# Nanobody design against a dioxygenase ferredoxin

The target is the ferredoxin component of the naphthalene 1,2-dioxygenase/salicylate 5-hydroxylase systems.

Target sequence: MATWTPVAQVGDISPDTGTLRVALEGEAVCLYDLQGEICATQDRCPHGNASLADGYMEDGTIECPLHQGVFDIRSGKPQCPPVTTDLRRYAVRVEAGTIYLSPEAA

Starting nanobody, numbered sequentially along the chain: EVQLLESGGGEVQPGGSLRLSCAASGFTFSDYDMHWYRQAPGKQREWVSTISFYGFISYAESVKGRFTISRDNAKNTLYLQMSSLRAEDTAVYYCARDDFSSPDWKVWGQGTLVTVKP

Here is the predicted structure of the unmutated complex.
């Protein structure tokens, strides 16, 4: 069975950015609020030392603030060159406003 | 300048307890998730526990039920209460803050040694 770890409340996600950086086993994970659908990916941009939670979310994508790589949030797939590496995704459950992540799923 | 200074390490018998502290300076402590890691001789540094700035706490499976992380934002101090200590808990313990400009994404303290005697 997957281990589910509570990491935040839905209300903790910034209404301004739609993102929140959380920690799962010491590793940074970015949460996204896509109009009520909560998604999670690795927080580190694969092309540089940049936090995706500090990036720009628009139309279901997240743009890295440093090198402007763009990723589809739901699939984790890069949307344009030069980025070629998929983001790691995490399984998400939301129960009673609490967001849970599993390190083994997605 | 960001500084993290651990203290409270020492020698203890199996089953004993220690409380580690990490004094933080050079940043707004209450805005950051804080972490404890440890490194036993000859091993990679491993995650122990995290306390988020918004109140969530998590532990490595190996320490659940024995270690308690806490913070005092008024004193800019992170704590780790360790109990039921075992020989495998012997390690240098490091306080860490996230730092996205560094290769390992952490700013580290100097560490404090915990030795659990046989």
């Amino acid at each position: 069975m997957a281990t589910w770890t509570p990491v935040a409340q839905v209300g903790d996600i910034s209404p301004d950015t739609g993102t929140l950086r959380v920690a799962l086993e010491g590793e940074a994970v970015c949460l996204y609020d896509l109009q009520g659908e909560i998604c999670a990916t690795q927080d580190r941009c694969p092309h540089g030392n940049a936090s995706l939670a500090d990036g720009y979310m628009e139309d279901g994508t997240i743009e890295c603030p440093l090198h402007q790589g763009v990723f589809d949030i739901r699939s984790g797939k890069p949307q344009c060159p030069p980025v070629t590496t998929d983001l790691r995704r995490y399984a998400v459950r939301v129960e009673a406003g609490t967001i849970y992540l599993s390190p083994e799923a997605a | 300048e960001v500084q993290l200074l651990e203290s409270g390490g020492g020698e203890v018998q199996p089953g004993g307890s220690l409380r580690l502290s990490c004094a933080a300076s050079g940043f707004t402590f209450s805005d950051y998730d804080m972490h404890w890691y440890r490194q036993a001789p000859g091993k990679q540094r491993e995650w122990v526990s995290t306390i988020s700035f918004y109140g969530f706490i998590s532990y490595a499976e190996s320490v659940k039920g024995r270690f308690t992380i806490s913070r005092d934002n008024a004193k800019n101090t992170l704590y780790l209460q360790m109990s039921s200590l075992r020989a495998e808990d012997t390690a240098v313990y490091y306080c860490a803050r996230d730092d996205f400009s560094s290769p390992d994404w952490k700013v580290w303290g100097q560490g404090t040694l915990v030795t659990v005697k046989p």

All structures and outcomes here are computed predictions about the binding interface, not measurements.

## Candidate 1: S to A at position 102, K to R at position 106

In the binder's CDR3, S102 grazes target R44 and N49, while K106 hydrogen bonds to the backbone of target G26. The mutations are expected to reduce affinity, so the starting design remains the incumbent. No reliable binding pose emerges. Arginine keeps the charge, but its broader tip may fit poorly beside target G26; the alanine could also be responsible.

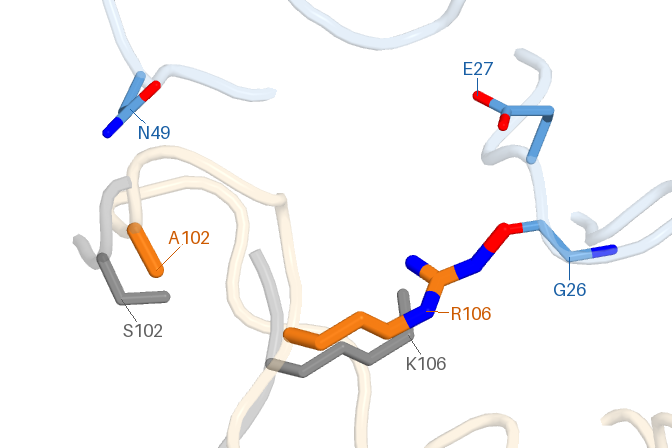
Binder K to R at position 106 and S to A at position 102, with old side chains gray, new ones orange, and target G26, E27 and N49 blue. The close-ups each come from a single predicted structure, whose polar contacts are dashed; the text follows the consensus of the predictions, so the two can differ.

## Candidate 2: D to S at position 98, F to K at position 100

Also in CDR3, D98 brushes target R21, and F100 rests against target R21 and S51. This pair is expected to reduce affinity, and its placement is uncertain. Removing an acid and adding a base near an arginine plausibly creates repulsion.

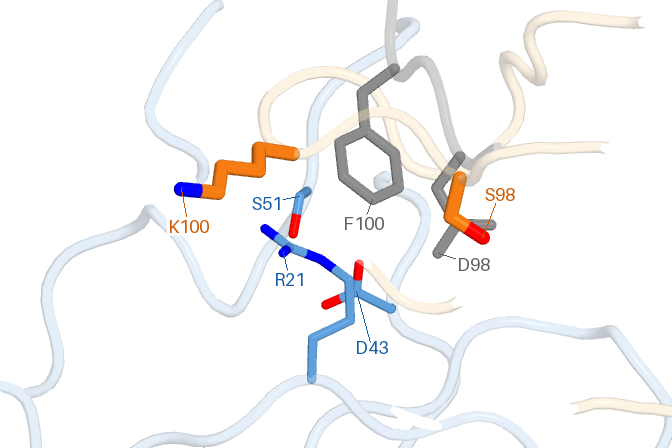
Binder F to K at position 100 and D to S at position 98, overlaid on the incumbent's pose with target R21, D43 and S51.

## Candidate 3: F to K at position 56, D to E at position 98

F56 in CDR2 covers the target strand from P6 to Q9, along with target T98. Binder D98 only skims target R21. Predicted affinity falls, and no dependable pose is found. Lysine may be a poor substitute for a flat ring on this strand, though its effect is not isolated.

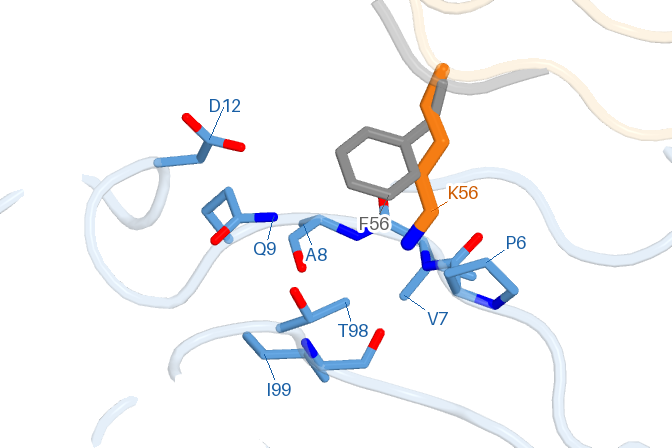
Binder F to K at position 56, overlaid on the incumbent's pose with target P6 to Q9 and T98.

## Candidate 4: F to R at position 56, S to D at position 102

Binder F56 lies on the same strand, and binder S102 sits lightly against target R44 and N49. Reduced affinity is expected, with the docking unresolved. Arginine has a flat end, but its charge may be costly to bury against largely nonpolar residues.

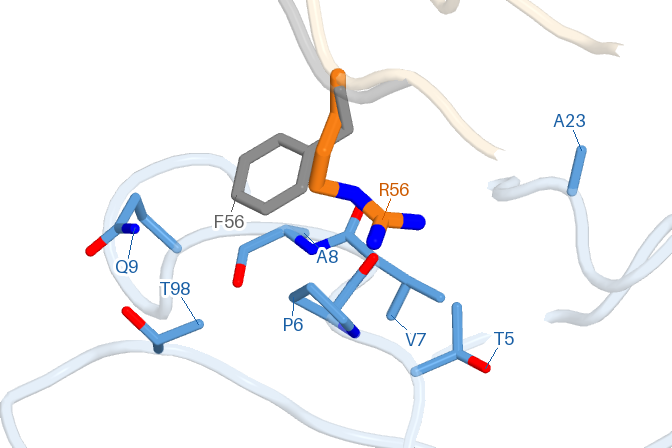
Binder F to R at position 56, overlaid on the incumbent's pose with target T5 to Q9 and T98.

## Candidate 5: F to R at position 100, P to Y at position 103

Binder F100 contacts target R21 and S51, and the backbone of binder P103 hydrogen bonds to target R44. These mutations are expected to reduce affinity. Without a trustworthy pose, repulsion from target R21 and the loss of proline's rigidity are both only possibilities.

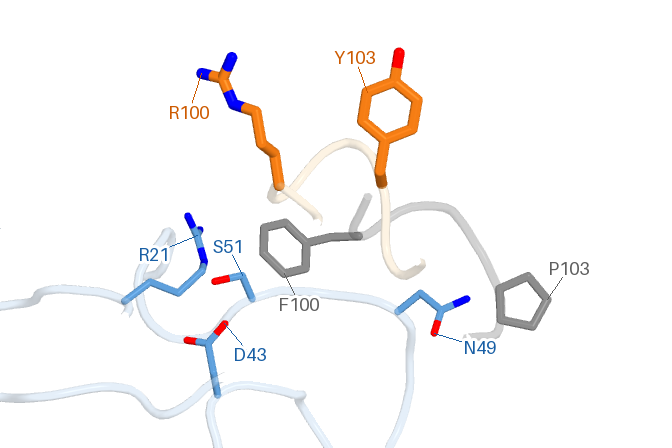
Binder P to Y at position 103 and F to R at position 100, overlaid on the incumbent's pose with target R21, N49 and S51.

## Candidate 6: F to N at position 56, K to Y at position 106

Binder F56 covers target P6 to Q9, while binder K106 bonds to the backbone of target G26. The prediction is lower affinity, with no settled pose. Asparagine probably covers less of the strand, and tyrosine may not reproduce lysine's hydrogen bond.

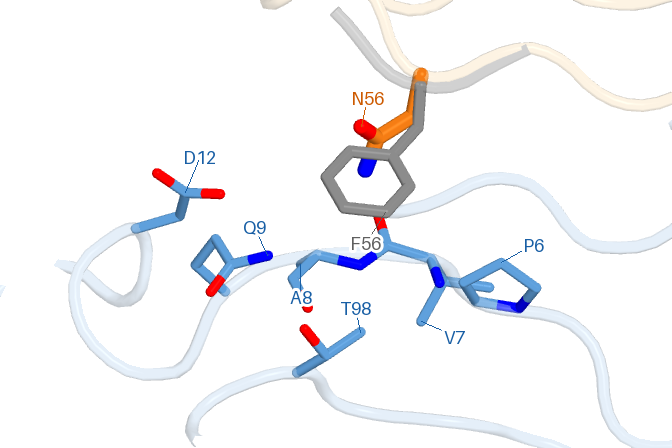
Binder F to N at position 56, overlaid on the incumbent's pose with target P6 to Q9 and T98.

## Candidate 7: D to H at position 33

D33 in CDR1 makes only glancing contact with target R21, V22 and A23. This single mutation is expected to enhance affinity, and the candidate becomes the incumbent. Histidine hydrogen bonds to the backbone of target R21 and leans on V22. In this setting, its ring seems to fill a gap that aspartate leaves.

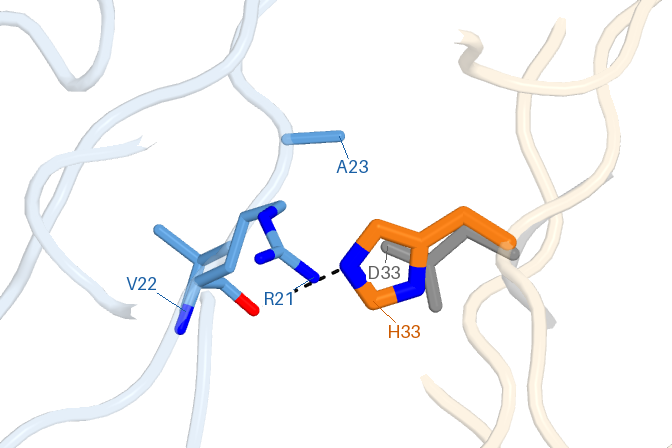
Binder D to H at position 33, with target R21, V22 and A23.

## Candidate 8: Y to K at position 54, S to D at position 101

Y54 in CDR2 hydrogen bonds to the backbone of target V7 and contacts A8, D12 and L20. S101 in CDR3 grazes target N49. Against the new incumbent, affinity is expected to drop. Lysine retains only the contact with target D12, and binder D101 stays peripheral. Losing the tyrosine's contacts likely outweighs a new one between binder H33 and target A23.

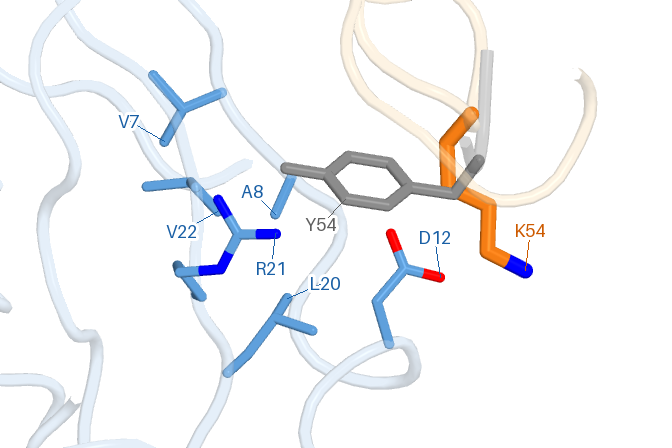
Binder Y to K at position 54, with target V7, A8, D12 and L20.

## Candidate 9: Y to R at position 54

Binder Y54, which touches target V7, A8, D12 and L20, now changes alone. The mutation is expected to reduce affinity. Arginine forms a salt bridge with target D12, and binder H33 again reaches target A23. These gains apparently do not repay the lost backbone hydrogen bond and nonpolar packing.

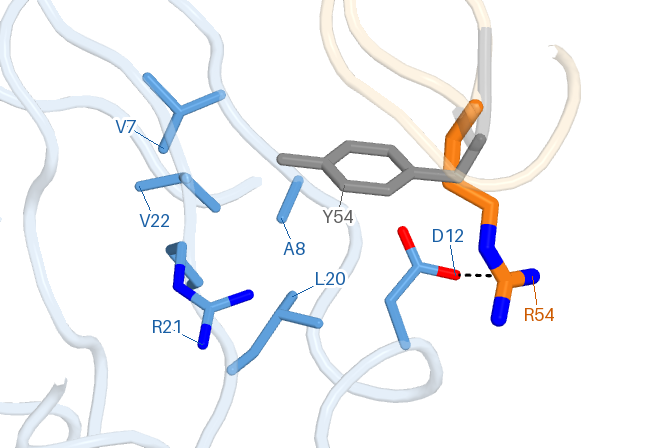
Binder Y to R at position 54, with target V7, A8, D12 and L20.

## Candidate 10: F to K at position 53, F to L at position 100

F53 in CDR2 skims target L20 and R21, while binder F100 lies against target R21 and S51. Together the mutations are expected to enhance affinity, and both join H33 in the incumbent.

Binder K53 has no lasting target contact. Binder L100 still meets target R21 and adds a hydrogen bond from its backbone to target N49, while binder W105 gains contact with target S51. The smaller leucine may let CDR3 settle closer, although neither mutation is tested alone. Meanwhile, binder Y54 loses its hold on target V7 and A8.

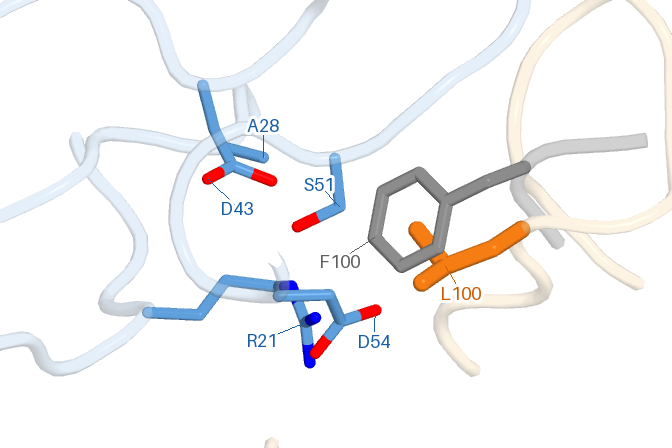
Binder F to L at position 100, with target R21, A28, D43 and S51.

## Candidate 11: Y to R at position 54, P to Q at position 103

Binder Y54 now rests on target D12, and the backbone of binder P103 still bonds to target R44. A large reduction in affinity is expected. The complex cannot be placed reliably, so no contacts explain the size of the loss; a loosened CDR3 may contribute.

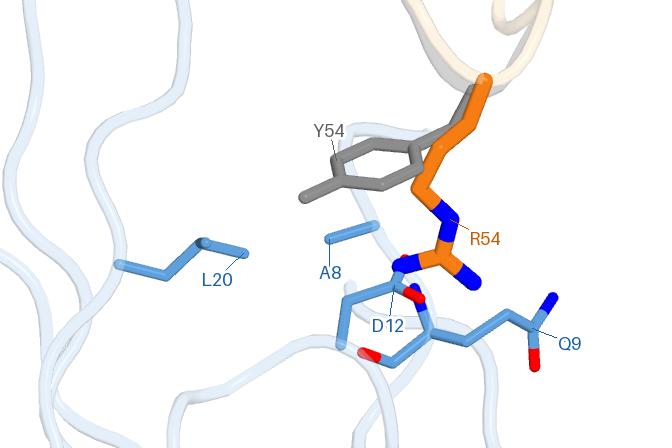
Binder Y to R at position 54, overlaid on the incumbent's pose with target A8, Q9, D12 and L20.

## Candidate 12: Y to N at position 54, L to Y at position 100

Binder Y54 contacts target D12, and binder L100 engages target R21 and N49. Predicted affinity is essentially unchanged, so the incumbent stays. Asparagine hardly reaches target D12, but the new tyrosine both lies against target R21 and hydrogen bonds to it. The backbone of binder S102 gains a bond to target N49, while binder F56 leaves target T98. Gains and losses may cancel.

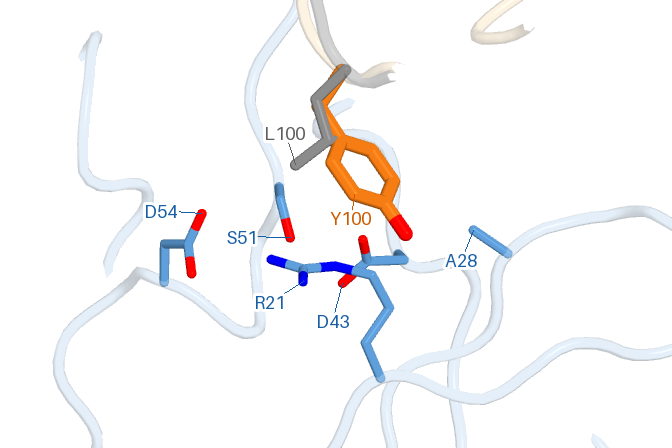
Binder L to Y at position 100, with target R21, A28, D43 and S51.

## Candidate 13: P to Q at position 103

Binder P103 hydrogen bonds through its backbone to target R44. Glutamine here is expected to reduce affinity. The bond survives, and binder L100 even gains contact with target S51, so the contacts do not explain the result. Proline may help by holding the loop in shape.

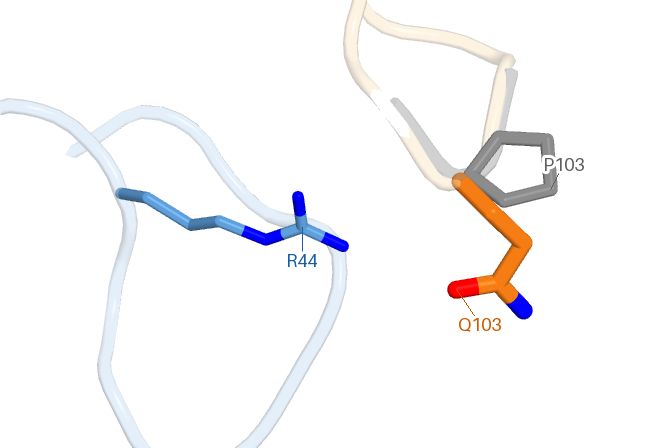
Binder P to Q at position 103, with target R44.

## Candidate 14: Y to F at position 54, K to S at position 106

Binder Y54 touches target D12, and binder K106 bonds to the backbone of target G26. Expected affinity falls sharply, and no convincing pose remains. Serine is probably too short to keep that bond and removes a positive charge near target E25 and E27. Losing the tyrosine hydroxyl may also matter.

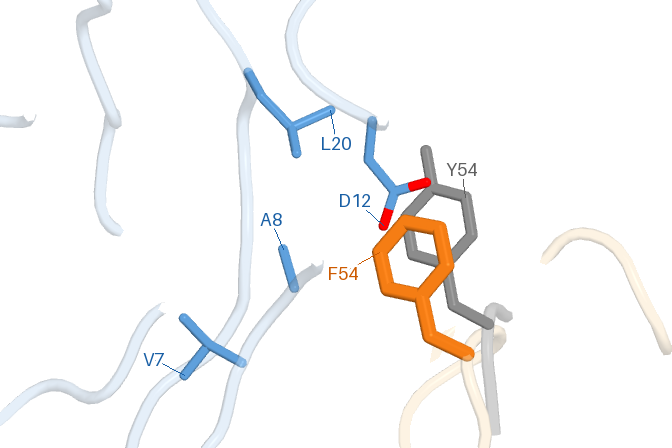
Binder Y to F at position 54, with target V7, A8, D12 and L20.

## Candidate 15: H to N at position 33, L to F at position 100

Binder H33 engages target R21 and V22, while binder L100 meets target R21 and N49. This combination is expected to reduce affinity greatly, and its binding geometry is uncertain. Changing two neighbours of target R21 at once may unsettle that part of the interface.

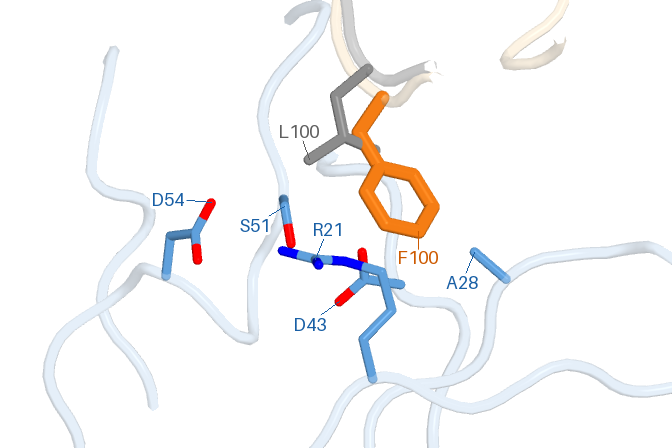
Binder L to F at position 100, overlaid on the incumbent's pose with target R21, A28, D43 and S51.

## Candidate 16: H to D at position 33, Y to R at position 54

Binder H33 bonds to the backbone of target R21 and contacts V22; binder Y54 rests on target D12. The pair is expected to enhance affinity, and both mutations enter the incumbent. Arginine forms a salt bridge with target D12, the restored aspartate merely brushes target A23, and binder F56 loses target T98.

Compared with candidate 9, arginine may cost less because the tyrosine has already lost its contacts with target V7 and A8. Aspartate may also offset the added positive charge, consistent with candidates 9 and 11, which pair binder R54 with H33 and lower predicted affinity. The contacts alone do not explain why histidine becomes dispensable.

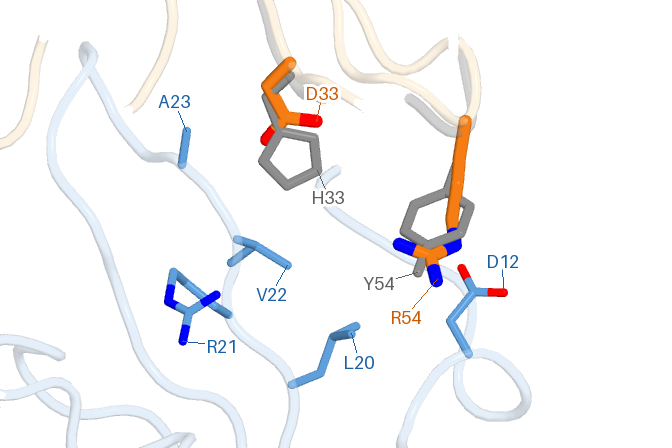
Binder Y to R at position 54 and H to D at position 33, with target D12 and L20 to A23.

## Candidate 17: S to T at position 101, D to G at position 104

In CDR3, S101 grazes target N49 and D104 grazes target R44. A steep loss of affinity is predicted, and the incumbent stays. Threonine remains peripheral, and glycine makes no stable contact. Binder P103 gains contacts with target N49, A50 and S51, but binder L100 loses target R21 and N49, and binder W105 loses target A28. Glycine's flexibility or threonine's branching may reshape the loop.

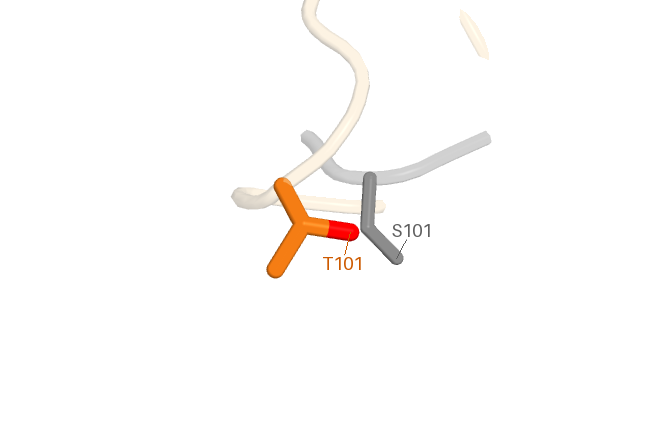
Binder S to T at position 101, with no target residue near enough to be drawn.

## The final design

Candidate 16 is the best overall and is expected to enhance affinity greatly over the start, with a confidently predicted interface. Its net mutations are F to K at position 53, Y to R at position 54 and F to L at position 100.

Final sequence: EVQLLESGGGEVQPGGSLRLSCAASGFTFSDYDMHWYRQAPGKQREWVSTISKRGFISYAESVKGRFTISRDNAKNTLYLQMSSLRAEDTAVYYCARDDLSSPDWKVWGQGTLVTVKP

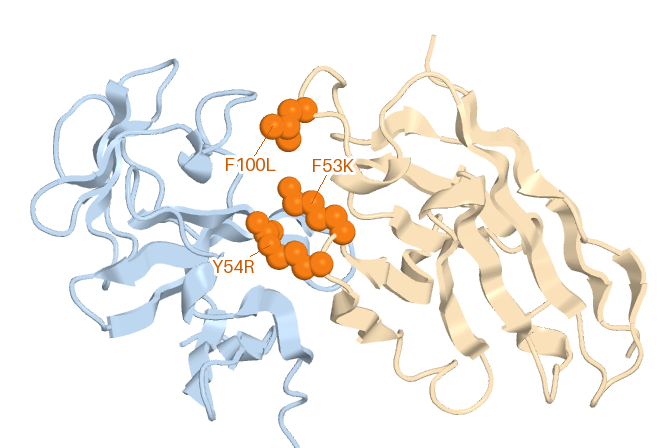
The final complex, with the target pale blue, the binder pale orange and side chains that differ from the start as orange spheres.

## What this target wants from a binder

In CDR2, the predictions favor an aromatic F56 over target P6 to Q9. They favor binder R54 paired with target D12 conditionally, in the company of binder D33, K53 and L100. In the starting background, binder H33 is preferred, and with that change alone Y54 outperforms arginine.

In CDR3, they favor an uncharged residue at position 100 against target R21, with leucine retained and tyrosine a possible alternative. They also favor proline at 103, whose backbone meets target R44, and lysine at 106 reaching target G26. The large ring of binder W105 spans target A28, D43, R44 and N49 to S51, while framework Y37 and W47 hold the target loop at E25 and G26. These three aromatics are never varied, so their importance is inferred from contacts.

The predictions disfavor charged or small polar residues at binder position 56, positive charge at 100, and replacement of K106, although all of that evidence comes from paired mutations. They also disfavor replacing binder P103 or making the paired mutations at 101 and 104, where residues that hardly touch the target may position those that do.